Interviewer: What surface does this minibinder cover on its target, a CoA pyrophosphatase from Alphaproteobacteria?

The target sequence is MGIAKDLKAAAVLMPMIVRDNSITMLFTERTDNLSHHPGQISFPGGRVEPGDNTPKETALRETEEEVGIHHRHIQVIGQLDNYWTRTGFSVTPLVGVIVAPFNINPDPNEVAQVFEVPLDFLMDPRNHKRHSRTYEGSIRHFYAITYKDFYIWGATAGMLIDLYGVLIGE

The starting binder is MPLRRFTLFPPDDADDDSDEEILELLEGIRERKGKNGDYDKILSNLFKIFAYSNRPRKQRNFDPFDFFDFFDRRRR

This is the structural model for those sequences.
């Protein structure tokens, strides 16, 4: 943590899809080709680039690039505290609301698929599983959320648990 | 542990009936899906966050400390 000045800035959109009888959250699964995180499940997002004036602009630009949802369909209502990754990123998580209908046009060069998970599942603490794994000789603990065959873990799960804390009022 | 921070964004200058439609959808979902206590509270707080973000920009007598009451566990 004494290296905050070396952190790379990134932003993601946590997009809540509001439908007649449900709220879901939209995720991407990264392609297996040439990426540093093949097959990883994450929110749409990416690194801050020149020309982005705010983390909100980064999140919206990356969402349109990756999943094809134009920012006019997205009401960004706020952001969570930044999430620091062990890979050297400071991620700003923007929370957005989208009302169906809208068009999804995934970029096959970046995402293998786009899928939705019910918000009630994500916000149920019984689904927040604490796991551990040995990394470089030490045990590391992390949270994971498993929905069907989708394994959501690491920073993505951490941001969901942070959102849970906000929404439950803890 | 104190409540994790959530930075609310002020309303955009976007006009429209879609904001009211979203609030109506959220309220209806809460009535149908909020039967299980904790999820009802989550939907209520989501509704409040969304409603705050869609207030008229020049609302008179706005009290910025209503946000703190919003997250107070004793009051909701």
């Amino acid at each position: 943590m004494g290296i905050a000045k070396d952190l790379k800035a990134a932003a993601v959109l946590m997009p809540m899809i509001v439908r007649d009888n449900s709220i879901t959250m939209l995720f991407t699964e990264r392609t297996d080709n040439l990426s540093h995180h093949p097959g990883q499940i994450s929110f749409p997002g990416g690194r801050v680039e020149p020309g982005d004036n705010t983390p909100k602009e980064t999140a919206l630009r990356e969402t349109e690039e990756e999943v094809g949802i134009h920012h006019r369909h997205i009401q960004v209502i706020g952001q969570l505290d930044n999430y620091w990754t062990r890979t050297g990123f400071s991620v700003t998580p923007l929370v957005g609301v989208i009302v169906a209908p809208f068009n999804i046009n995934p970029d096959p060069n970046e995402v293998a698929q786009v899928f939705e998970v019910p918000l009630d599942f994500l916000m149920d603490p019984r689904n927040h599983k604490r796991h551990s794994r040995t990394y470089e000789g030490s045990i590391r603990h992390f949270y994971a959320i498993t929905y069907k065959d989708f394994y959501i873990w690491g920073a993505t799960a951490g941001m969901l648990i942070d959102l849970y804390g906000v929404l439950i009022g803890e | 542990m104190p409540l994790r921070r959530f930075t609310l964004f002020p309303p955009d200058d976007a006009d429209d009936d879609s904001d009211e439609e979203i609030l109506e959808l959220l309220e209806g979902i809460r009535e149908r899906k909020g039967k299980n206590g904790d999820y009802d509270k989550i939907l209520s707080n989501l509704f409040k966050i969304f409603a705050y973000s869609n207030r008229p920009r020049k609302q008179r007598n706005f009290d910025p400390f209503d946000f703190f009451d919003f997250f107070d566990r004793r009051r909701r």

Designer: It covers a largely hydrophobic stretch of strands and neighboring helices. The binder's first strand and following loop form backbone hydrogen bonds with target Gln79 and Ile77. Its first helix lies over target Val18 and Ile23, and its second reaches target Met123 and Leu167. The structures are computed, so every binding effect is a prediction rather than a measurement.

Interviewer: Say whether F6Y/L8F/F50Y raises binding.

Designer: It doesn't; it lowers predicted binding. The binder shifts, and its position 6 loses a patch including target Ile77, Leu80, Val95 and Val166. Binder Phe8 makes no lasting contact, and binder Tyr50 only grazes target Ile77. Hydroxyls may suit these greasy sites poorly, but no mutation is isolated.

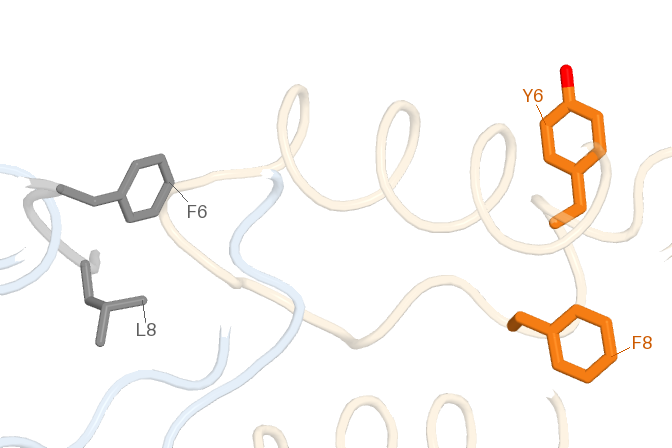
F6Y/L8F, with the old binder overlaid on the new pose, old side chains gray and new ones orange; target residues, otherwise blue, are too distant to appear. Each close-up shows one of several predicted models, with close polar atoms joined by dashes; only those that persist from model to model count as bonds in the text.

Interviewer: Determine whether binding rises after T7E/I42V.

Designer: No, it is predicted to fall. The binder sits differently, losing its backbone bond to target Gln79. Binder Ile42 nestles among target Met123, Tyr164, Leu167 and Ile168, whereas the smaller valine ends up against target Ser22 and Ile23.

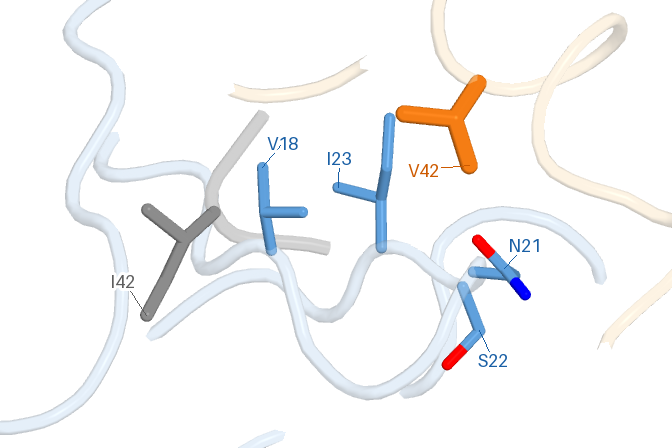
I42V near target Ser22 and Ile23, with the old binder overlaid on the new pose.

Interviewer: Rate S18R/D19A/F68Y: helps, hurts, or neutral?

Designer: It helps in the model and becomes the working design. Unlike serine, the long binder Arg18 brushes target Val99 and Ala100. Binder position 19 gives up a light touch on target Gln75, which binder Asp15 now meets, and binder Tyr68 has no stable contact. The credit can't be divided.

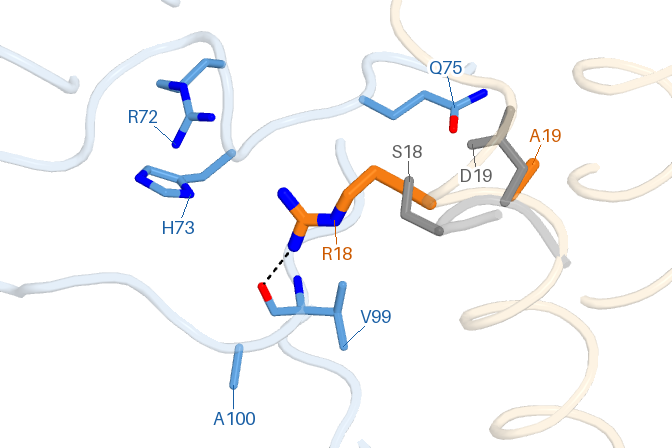
S18R/D19A beside target Gln75, Val99 and Ala100.

Interviewer: Does F6Y/R18L/D38L undermine what the working design does well?

Designer: Yes, predicted binding weakens. In an altered pose, binder Leu18 meets target Gln75, and binder position 38 moves from target Ile168 to Asp120 and Asp124. Binder Tyr6 again loses the hydrophobic patch, which casts suspicion on its hydroxyl without proving the case.

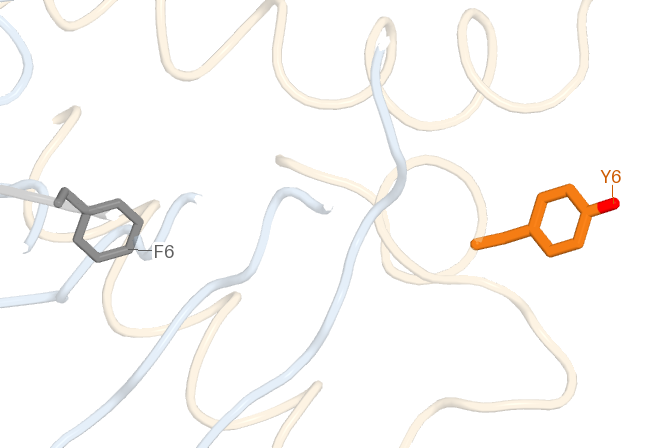
F6Y, with the old binder overlaid on the new pose and no target residue near enough to draw.

Interviewer: Is the binder worse after R4P?

Designer: No, it is expected to bind about the same, so Arg4 stays in the binder. Proline trades a hydrogen bond to the backbone of target Glu170 for contact with target Asp162, perhaps an even exchange.

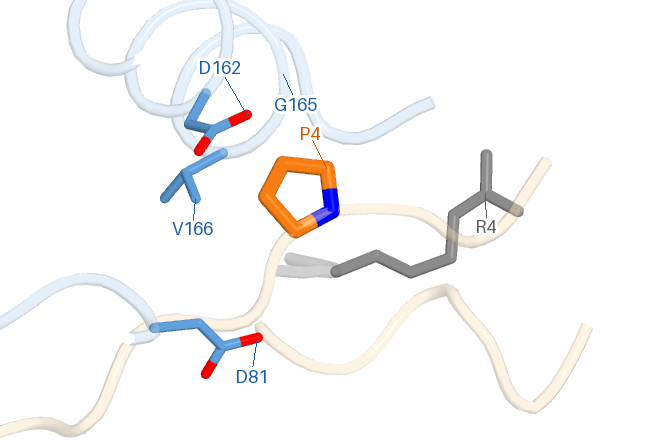
R4P near target Asp81 and Asp162, with the old binder overlaid on the new pose.

Interviewer: Say whether R32N/I42V/N54L raises binding.

Designer: It doesn't; computed binding drops. Binder positions 32 and 54 lose hydrogen bonds to target Asp20, Asn21 and Gln75. Binder Val42 keeps target Met123 and Leu167 but loses Tyr164 and Ile168. Both mutants carrying I42V fare worse, so valine may underfill that site, though it never appears alone.

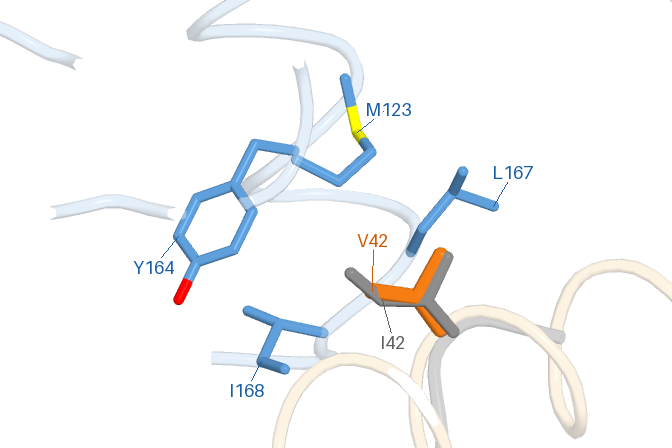
I42V among target Met123, Tyr164, Leu167 and Ile168.

Interviewer: Determine whether binding rises after L8V.

Designer: Yes, predicted binding rises, and the mutation is kept. Both side chains merely skim target Ile77 and Gly78, and binder Ser53 even loses a hydrogen bond, so contacts don't explain the gain. Valine's preference for strands might steady this segment.

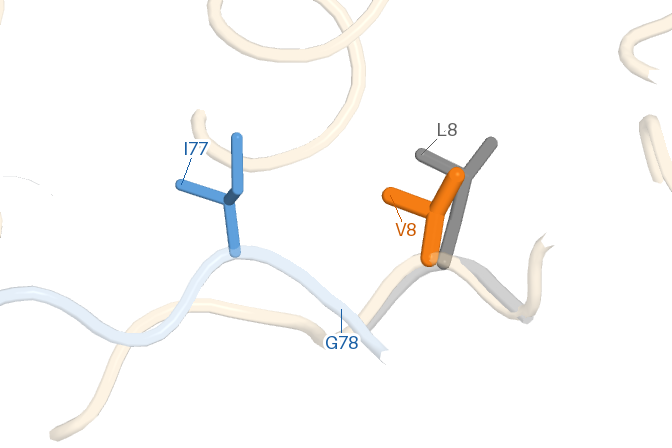
L8V beside target Ile77 and Gly78.

Interviewer: How does F6I rate: helpful, harmful or neutral?

Designer: Neutral in the prediction, so the binder keeps Phe6. Isoleucine loses target Ile77 and Gln79 but holds Gly78, Leu80, Val95 and Val166. That suggests hydrophobic bulk matters more here than an aromatic ring.

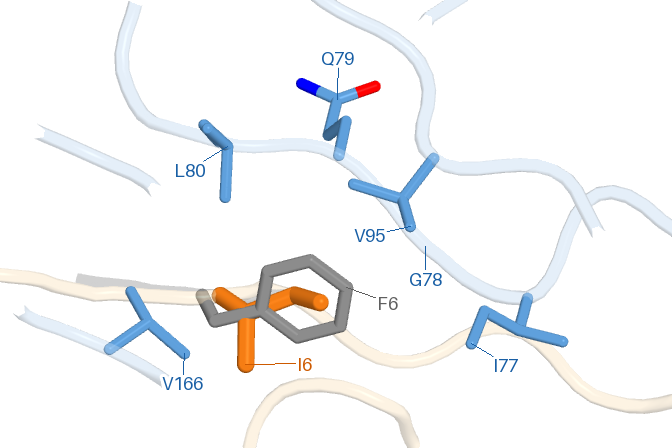
F6I against target Leu80, Val95 and Val166.

Interviewer: Does L26R/I29T undermine the working design?

Designer: Yes, predicted binding is far worse, and the mutant can't be placed reliably. In the working design, binder Leu26 rests on target Val18, and binder Ile29 on target Asn21, Ser22 and Ile23. A charge and a smaller polar group probably spoil this hydrophobic helix face.

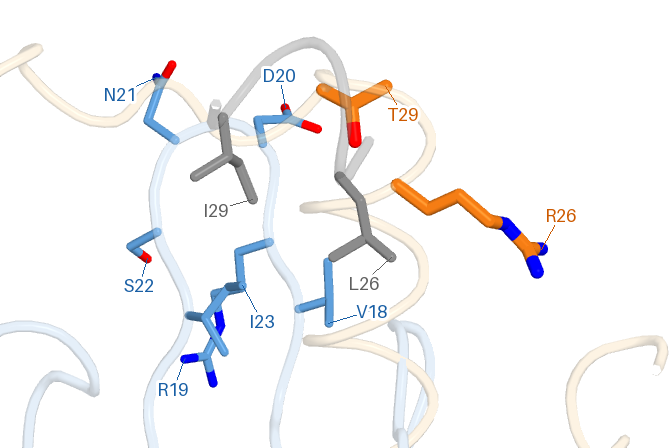
L26R/I29T near target Val18 and Ile23, with the mutant overlaid on the earlier design's pose.

Interviewer: Does D15E make it a worse binder?

Designer: No, modeled binding is about the same, and the mutation isn't kept. Aspartate rests against target Gln75, while glutamate, longer but equally charged, only brushes target Ile74 and Gln75. This loop contact seems to matter little.

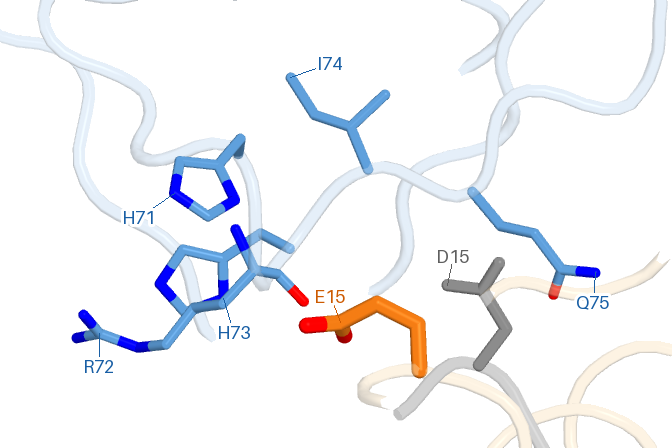
D15E beside target Ile74 and Gln75.

Interviewer: Say whether D13E/R32D raises binding.

Designer: It does in the prediction, making this the working design. Binder position 13 has no lasting contact either way, and binder Asp32 gives up arginine's hydrogen bonds to target Asp20 and Asn21. Elsewhere, binder Pro11 and Ser53 engage target Gln75 as other contacts lapse. That rearrangement may help, but the cause is unclear.

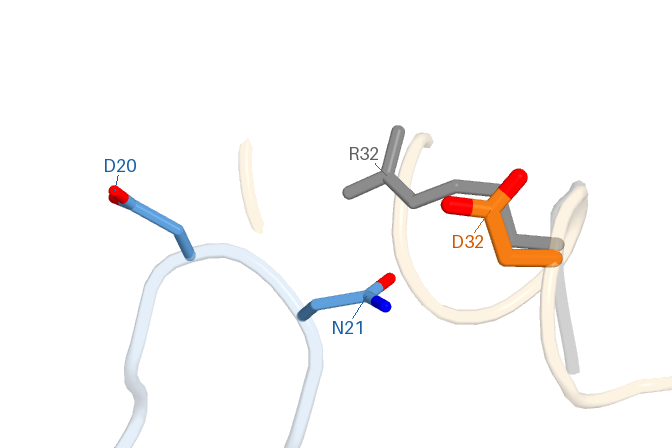
R32D beside target Asp20 and Asn21.

Interviewer: Determine whether binding rises with D38E.

Designer: No, computed binding falls. Glutamate keeps aspartate's contact with target Ile168 and adds a hydrogen bond to target Tyr164, but binder Pro11 and Ser53 let go of target Gln75. The longer side chain may gain its bond at the expense of the wider fit.

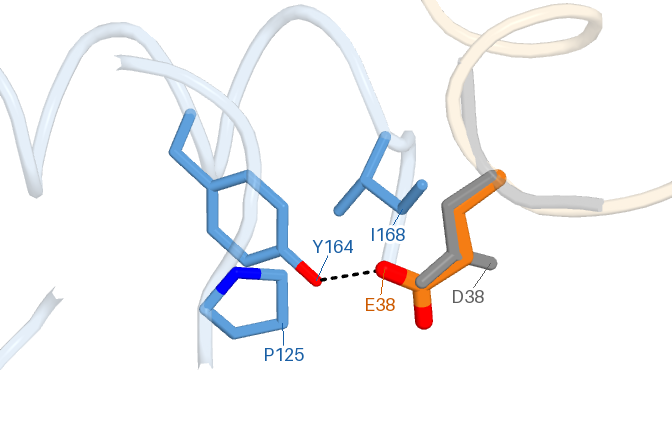
D38E near target Tyr164 and Ile168.

Interviewer: Does R18G/L25Y help, hurt or do neither?

Designer: It hurts predicted binding. Binder Tyr25 extends leucine's contact with target Val18 to Arg19 and Asp20, but binder Gly18 loses arginine's hydrogen bond to the backbone of target His73. Glycine may also loosen the helix, though either mutation could be responsible.

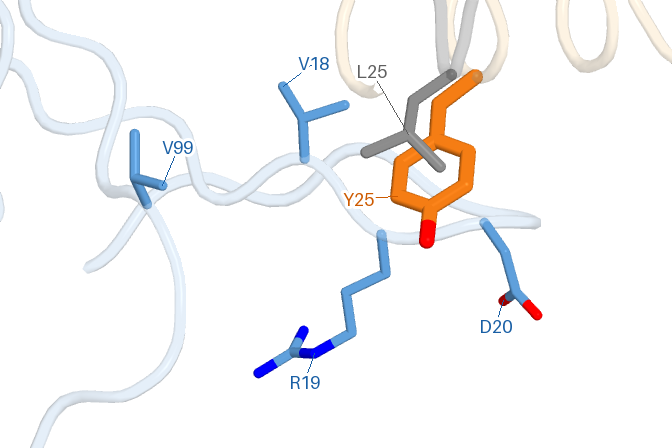
L25Y beside target Val18, Arg19 and Asp20.

Interviewer: Does R18Y undermine what the working design achieves?

Designer: Yes, the predicted loss is large. Tyrosine keeps the bond to the backbone of target His73, adds one to target Val99, and lies against both. Binder Pro11 and Ser53 again release target Gln75, possibly to accommodate the ring, but the contacts don't explain so steep a drop.

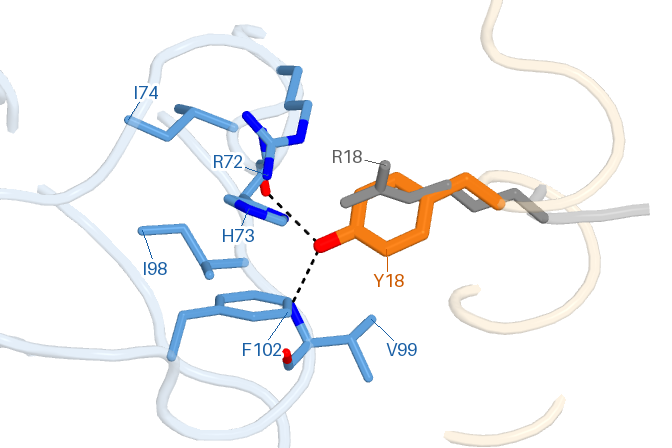
R18Y near target His73 and Val99.

Interviewer: Is the L3R/R4P/Y39F mutant a worse binder than the working design?

Designer: Yes, it is expected to bind worse. Binder Arg3 gains a bond to the backbone of target Glu170, binder Pro4 grazes the target, and binder Phe39 retains target Leu119 and Asp120. Binder Pro11 and Ser53 lose target Gln75 here too, which may contribute.

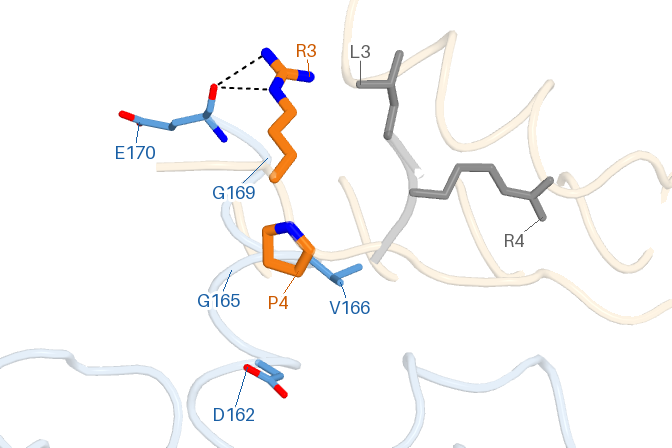
L3R/R4P near target Val166 and Glu170, with the old binder overlaid on the new pose.

Interviewer: Say whether T7E alone raises binding.

Designer: It doesn't; predicted binding is flat, so the binder keeps Thr7. The bond to target Gln79 runs between backbones and survives the swap. This points toward I42V in the earlier T7E/I42V loss, although the surrounding design has changed.

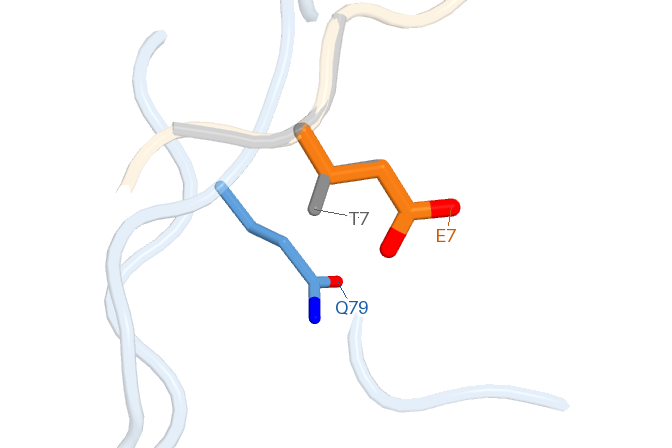
T7E beside target Gln79.

Interviewer: Which design comes out best overall?

Designer: The one carrying L8V/D13E/S18R/D19A/R32D/F68Y. It is predicted to bind far better than the start, with a confidently modeled interface.

Its sequence is MPLRRFTVFPPDEADDDRAEEILELLEGIREDKGKNGDYDKILSNLFKIFAYSNRPRKQRNFDPFDFYDFFDRRRR

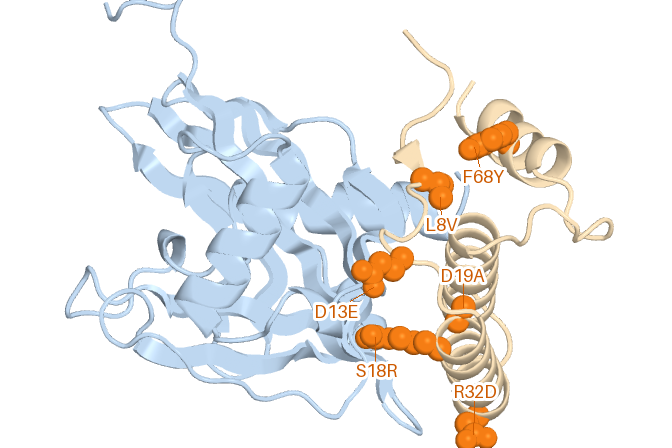
The final complex, with the target pale blue, the binder pale orange and side chains that differ from the start as orange spheres.

Interviewer: What does this target want from a binder?

Designer: The predictions favor backbone pairing flanked by hydrophobic side chains. Binder Thr7 and Phe9 pair with target Gln79 and Ile77, with phenylalanine or isoleucine at binder position 6 and valine preferred to leucine at 8. The binder's helices appear to need large nonpolar residues at Leu26, Ile29, Ile42 and Phe50, though that evidence comes from combined mutations.

At the binder's rim, the predictions favor Arg18, Asp38 and the Glu13 and Asp32 combination, with Pro11 and Ser53 against target Gln75. They disfavor tyrosine at binder position 18 and probably at 6, polar replacements on the first helix's hydrophobic face, and extra hydrogen bonds that come with a disturbed fit elsewhere.